Student: A tyrosine sits on a helix of TonB, an energy transducer from Bacteroidota, in a site that spans both helix and strands. How does a nanobody fit around it?
The target sequence, possibly a single domain, is: MKKIISIFTLIILCSISYGQDQKEEFTIVENMPIFKGCEKKKTQSKRDQCTNVELYKFIVKNVRYPKDLFGQGLSGTTYVTFRVDTTGKVIDERIEGKFPGESGYKFDEEALKVVRQIPTMTPGMTKGEPQAVQYTIPVRFSEK
The starting nanobody is: EVQLVESGGGLVQAGGSLRLSCVASGITVSDSVLAWYRQPPGNERDWVATIMLKMTQYADSVKGRFTVSRDNAKNTLYLQMNSLEPEDTATYYCWDLFDEIWGQGTLVTVSS

Backbone model:
């Protein structure tokens, strides 16, 4: 129970470490990261909504279908986990759920590439301090 | 070919509860980014809630009272609305981000 790092995006857990005084922290992110261009919305809720829409539009617009697989009718989804760090940069991207099938790794590679292209965001904040935030997002591939 | 069909709206007294449904076809709700919006009479559509995988987000005005969820077997998105207030009166819409498709809406009227 005493875990400050959540497998969810909102909790930092301090684990018990030998020889280190790590205290358990339960941190709630008060302000989620803000996507570039969404900063001037008047309320946190509107900034969050703008961020969700603009982040996914960025993914859809910039993801590339693997060229050597085009024309086979393959479609599906790769799930990518990443963190927005305390400076607002996207780091630690990894595949959470693979694109199905023998060639799925090529879609997974393209999903990681587009996530790496996410521009620096305004970092999450709790009580005036920057806070890292974890995301898991679907990256959908379709030939159309 | 993507369709979203809302239902469950109706007349309810303040303090009451309703559950709205959004049945999807042409998409799989578990793989989608879906949201609820509402349009109060004479006003623009306002965002209510979003669900993506296991993440949910809520507008400040509904936090603690509304819960978004889904049933993957029925390919259906839900909005559980508790502690309803007259200000919640609106047509409620389901929205699919990836396809940019809206449902037709379901009217919720909260009377005092």
């Amino acid at each position: 129970m005493k875990k400050i790092i959540s497998i969810f995006t909102l909790i930092i857990l301090c684990s018990i470490s030998y020889g280190q005084d790590q205290k358990e922290e339960f941190t709630i992110v008060e302000n989620m990261p803000i996507f570039k261009g969404c900063e001037k919305k008047k309320t946190q809720s509107k900034r969050d909504q703008c961020t969700n829409v603009e982040l996914y539009k960025f993914i859809v617009k910039n993801v590339r279908y693997p060229k050597d697989l085009f024309g086979q009718g393959l479609s599906g989804t790769t799930y990518v986990t990443f963190r927005v760090d305390t400076t607002g940069k996207v780091i630690d991207e990894r595949i959470e759920g693979k694109f199905p099938g023998e060639s799925g790794y090529k879609f997974d590679e393209e999903a990681l590439k587009v996530v790496r292209q996410i521009p620096t965001m305004t970092p999450g904040m709790t009580k005036g301090e920057p806070q890292a935030v974890q995301y898991t997002i679907p990256v959908r591939f379709s030939e159309k | 070919e993507v369709q979203l069909v809302e239902s469950g709206g109706g007349l309810v007294q303040a303090g009451g509860s309703l559950r709205l449904s959004c049945v999807a076809s042409g998409i799989t709700v578990s793989d989608s980014v879906l949201a609820w919006y509402r349009q109060p009479p004479g006003n623009e559509r306002d965002w209510v809630a979003t669900i993506m995988l296991k993440m949910t987000q809520y507008a400040d005005s509904v936090k603690g009272r509304f819960t978004v969820s889904r049933d993957n077997a029925k390919n259906t998105l839900y909005l559980q609305m508790n502690s309803l207030e007259p200000e919640d009166t609106a047509t409620y819409y389901c929205w699919d981000l990836f396809d940019e498709i809206w449902g037709q809406g379901t009217l919720v009227t909260v009377s005092s």

Tutor: That tyrosine is Y56, and binder V33, M52, L97 and F98 lie against it. Numbering runs sequentially along each chain, not by an antibody scheme. All structures and effects on binding here are predictions, presumably reasonable but unmeasured. Each design is compared with the best so far, the template.

Student: What happens with M52I in CDR2 and F98W in CDR3?

Tutor: The design ranks higher and becomes the template. Binder I52 keeps target Y56, trading I137 and P138 for N52. The larger ring of W98 keeps target Y56, V60 and R140, and exchanges P138 for I59 and V139. It may cover this hydrophobic patch better, though either change could be responsible.

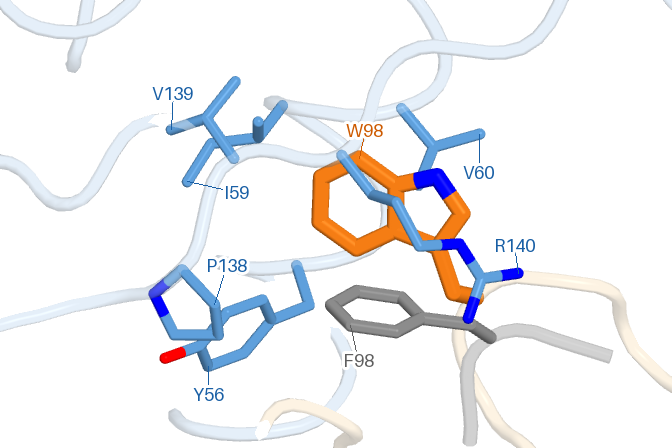
F98W beside target Y56, I59, V60 and R140, with the old side chain gray, the new orange and the target blue. Each close-up shows one of several predicted models, with close polar atoms joined by dashes; the text follows the consensus of the predictions, so the two can differ.

Student: And I52T with W98F?

Tutor: That ranks lower, and the pose shifts. Binder T52 touches only target Y56, while F98 regains P138 but loses Y56, I59 and V139. Smaller side chains probably cover the helix less well.

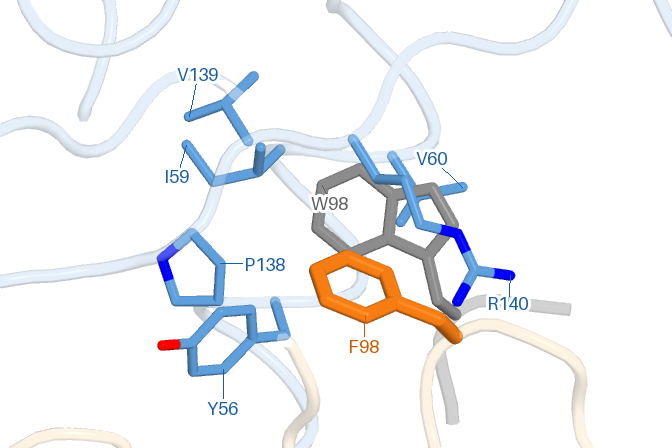
W98F with target Y56, I59, V60 and R140.

Student: How about T50N in CDR2 and D99L in CDR3?

Tutor: It ranks lower. Binder T50 hydrogen-bonds to target Q49, whereas N50 only grazes N52. Binder D99 forms a salt bridge with target R140, which uncharged leucine cannot do. Either loss could matter.

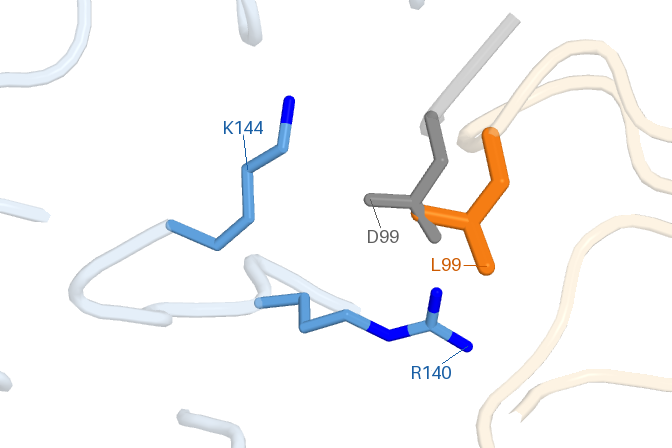
D99L near target R140 and K144.

Student: What of S32G in CDR1 and E100F in CDR3?

Tutor: This design ranks far higher, so both are carried forward. Binder S32 and E100 only brush target R140 and K57, respectively, and neither replacement makes a lasting contact. Binder I52 gains target P138, while D60 loses its hydrogen bond to S45. These contacts don't explain so large a gain.

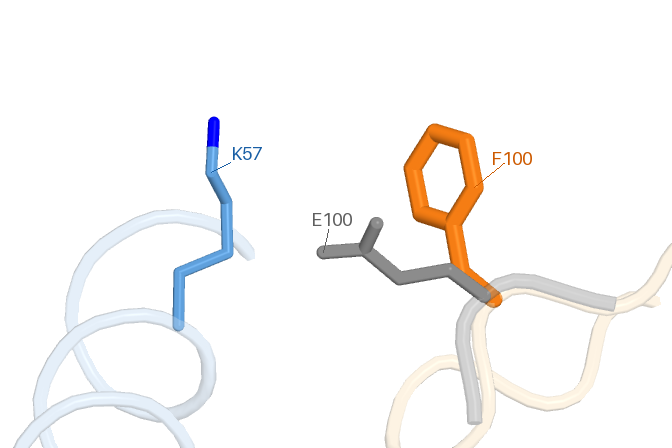
E100F near target K57.

Student: Suppose we take D31N in CDR1 and Q57S in CDR2?

Tutor: The pair ranks lower. Binder D31 hydrogen-bonds to target T77 and Y79 on a strand, but neutral N31 keeps only Y79. The shorter S57 gives up the hydrogen bond from binder Q57 to target N52, and binder I52 leaves P138.

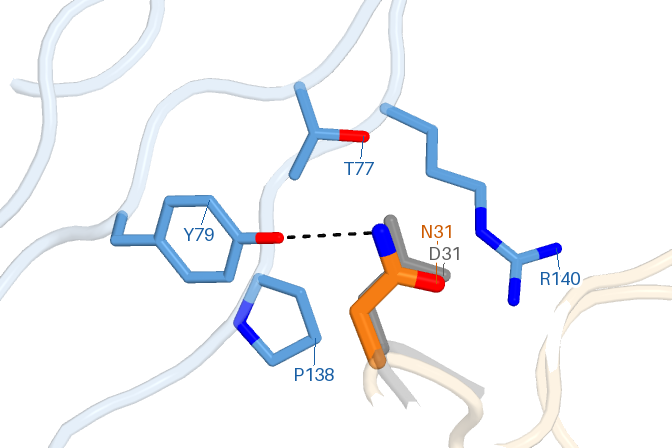
D31N with target T77 and Y79.

Student: What do L53M in CDR2 and D99S do?

Tutor: Together they rank far lower. Binder L53 rests against target Y79, T136, I137 and P138, and unbranched methionine loses I137. Binder S99 drops the salt bridge to target R140, although binder D96 picks one up. Poorer packing, the missing charge or both may be the cause.

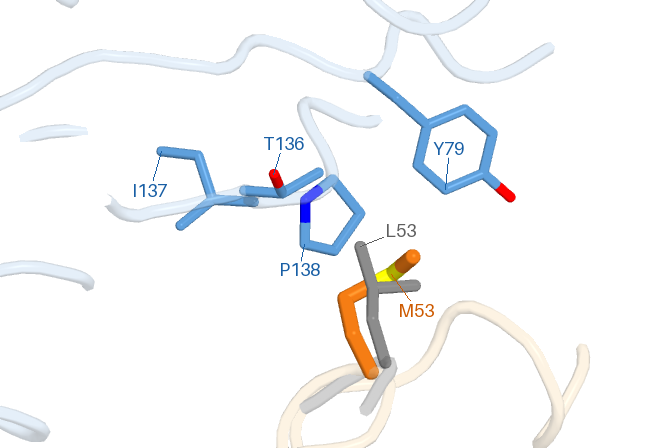
L53M against target Y79, T136, I137 and P138.

Student: And I52L with Y58I, both in CDR2?

Tutor: The result ranks far lower. Binder L52 touches target Y56 and P138 just as I52 does, and position 58 loses only a glancing contact with S45. Elsewhere, hydrogen bonds vanish from binder D31 to target T77 and from binder Y37 to target Q49, so the effect may be indirect.

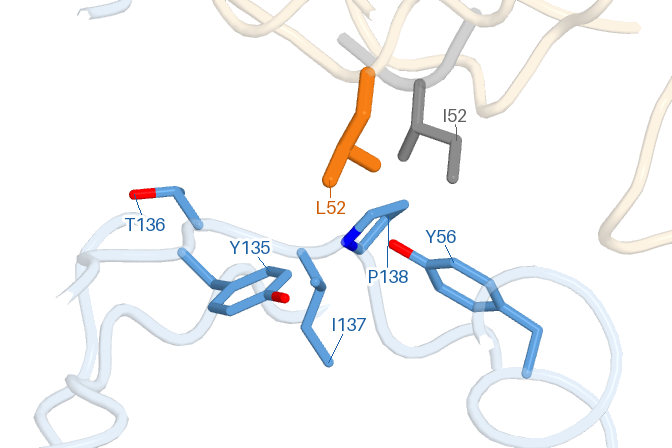
I52L with target Y56 and P138.

Student: Where do T50V and A59V, also in CDR2, lead?

Tutor: To a design that ranks lower. Like the residues they replace, these valines scarcely reach target N52 and S45. The binder gains polar contacts with target S45 and K46, but its Y37 loses Q49 and its I52 loses P138. New bonds in one place need not repay losses in another.

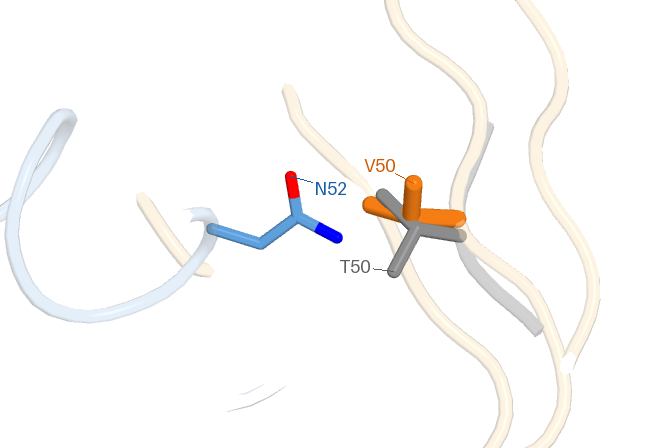
T50V near target N52.

Student: What about D31H with I52V?

Tutor: It ranks far lower, and its placement is too uncertain to read contacts from. In the template, binder D31 bonds to target T77 and Y79, and I52 lies on Y56 and P138. A bulkier ring and a shorter side chain could disturb both spots, but that is conjecture.

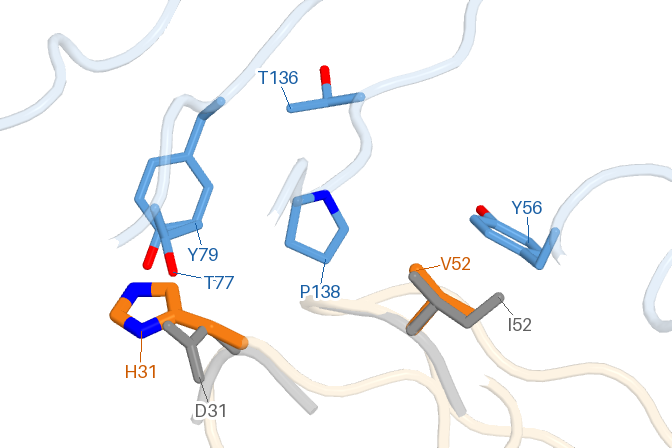
D31H and I52V laid onto the earlier design's pose, with target Y56, T77, Y79 and P138.

Student: How does S30R in CDR1 fare with L97F in CDR3?

Tutor: That design ranks far lower. Binder R30 bonds to target Y79, where S30 has no lasting contact, and F97 adds V53 to leucine's N52 and Y56. Yet binder Y37, W47 and W95 lose target Q49, S45 and V53, respectively. The ring may crowd its neighbours off the helix.

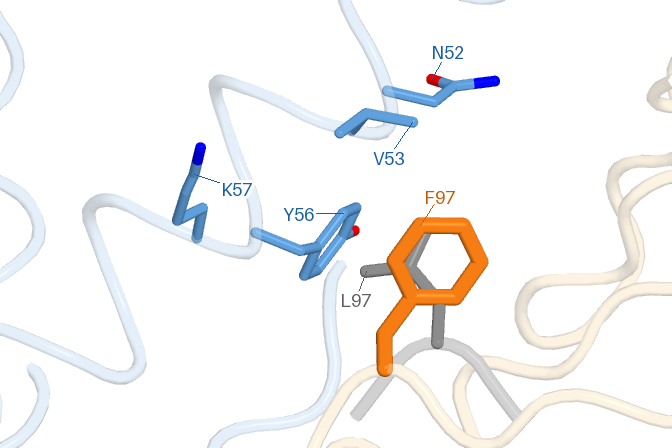
L97F beside target N52, V53 and Y56.

Student: And D31S with Y58W?

Tutor: It ranks about level, so the template stays. Binder S31 still touches target Y79 but loses aspartate's hydrogen bonds, and W58 gives up the faint contact with S45. Those bonds at 31 appear dispensable, at least in this pairing.

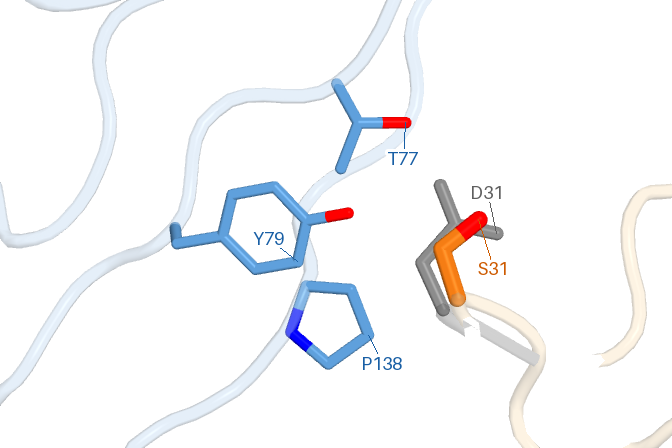
D31S with target T77 and Y79.

Student: What comes of M55Q in CDR2 with Q57S?

Tutor: This ranks higher and becomes the template. Binder Q55 loses methionine's light touch on target Y135, and S57 again gives up the bond to N52. Meanwhile binder W47 and T50 gain hydrogen bonds to target Q49, and D60 to S45, perhaps seating the helix better. Since Q57S also appears in a lower-ranking design, it can't simply take the credit.

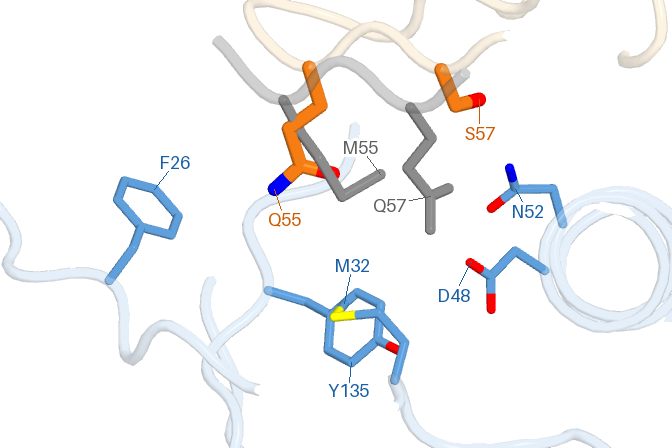
Q57S and M55Q with target M32, N52 and Y135.

Student: How about D31H with L53R?

Tutor: The design ranks far lower. Binder H31 bonds to target Y79 instead of T77. Binder R53 keeps only Y79, losing T136, I137 and P138, and binder L97 leaves Y56. A long, charged side chain probably suits this largely nonpolar strand surface poorly.

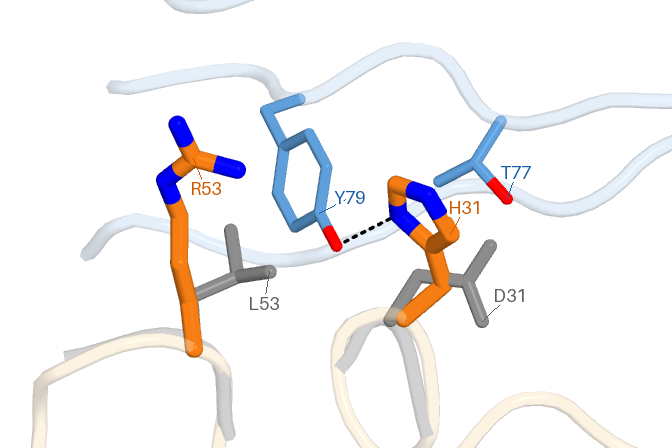
D31H and L53R with target T77 and Y79, the old binder laid onto the new pose.

Student: And D31T with D99S?

Tutor: These rank far lower. Binder T31 loses target T77, keeps Y79 and bonds to R140 through backbone, while S99 loses the salt bridge. Every design replacing D99 so far drops, which suggests its charge matters, though none changes it alone.

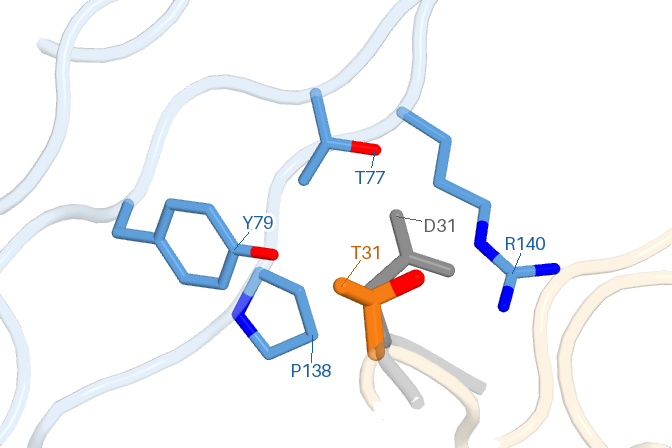
D31T with target T77, Y79 and R140.

Student: What follows from I27Q in CDR1 and W98Q?

Tutor: The rank is about unchanged, and the template stays. Binder Q27 keeps isoleucine's contact with target R140 and adds a hydrogen bond. Q98 retains Y56 and R140 but loses I59, V60 and V139. Binder F100 now reaches target V60, and T28 bonds to R140 through backbone. These gains may offset losing the ring.

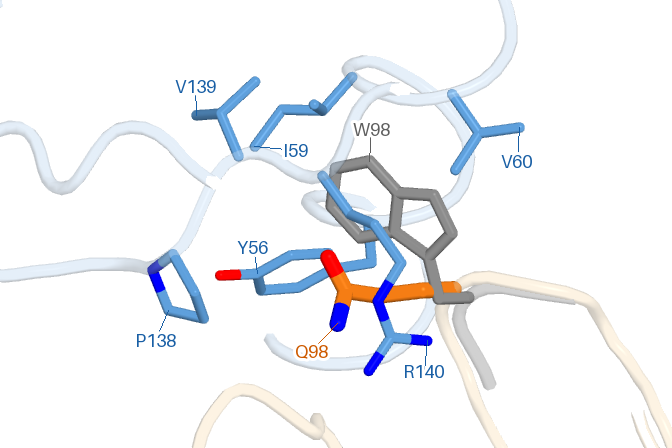
W98Q with target Y56, I59, V60 and R140.

Student: And L97F with W98F?

Tutor: That ranks far lower. Binder F97 adds target N52 to V53 and Y56, and F98 trades I59 for P138. As in the other L97F design, binder W95 loses target V53, which again suggests crowding.

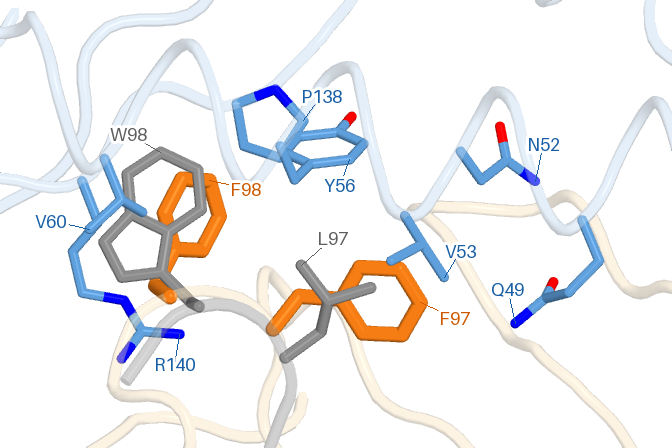
W98F and L97F with target N52, V53, Y56 and V60.

Student: Which design is best overall?

Tutor: The one carrying S32G, M52I, M55Q, Q57S, F98W and E100F. It ranks far higher than the start, with a confidently predicted interface.
Its sequence is: EVQLVESGGGLVQAGGSLRLSCVASGITVSDGVLAWYRQPPGNERDWVATIILKQTSYADSVKGRFTVSRDNAKNTLYLQMNSLEPEDTATYYCWDLWDFIWGQGTLVTVSS

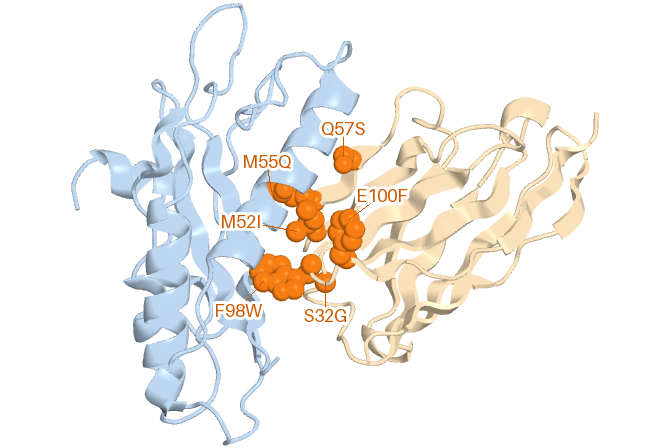
The final complex, target pale blue and binder pale orange, with side chains that differ from the start as orange spheres.

Student: So what does this target want from a binder?

Tutor: The predictions favor hydrophobic cover around target Y56, from binder V33, I52, L97 and W98, with L53 against the strands at Y79 and P138. They favor an acid at binder 99 facing target R140, and hydrogen-bonding groups at binder 37, 47, 50 and 60 for target Q49 and S45. Binder 31 takes aspartate or serine, and glutamine can replace W98 when paired with Q27. G32 and F100 are worth keeping together, though their role is unclear.

Designs rank lower when they replace I52, L53 or D99, or put histidine at 31 or phenylalanine at 97. Those changes all come in pairs, so each warning is an inference.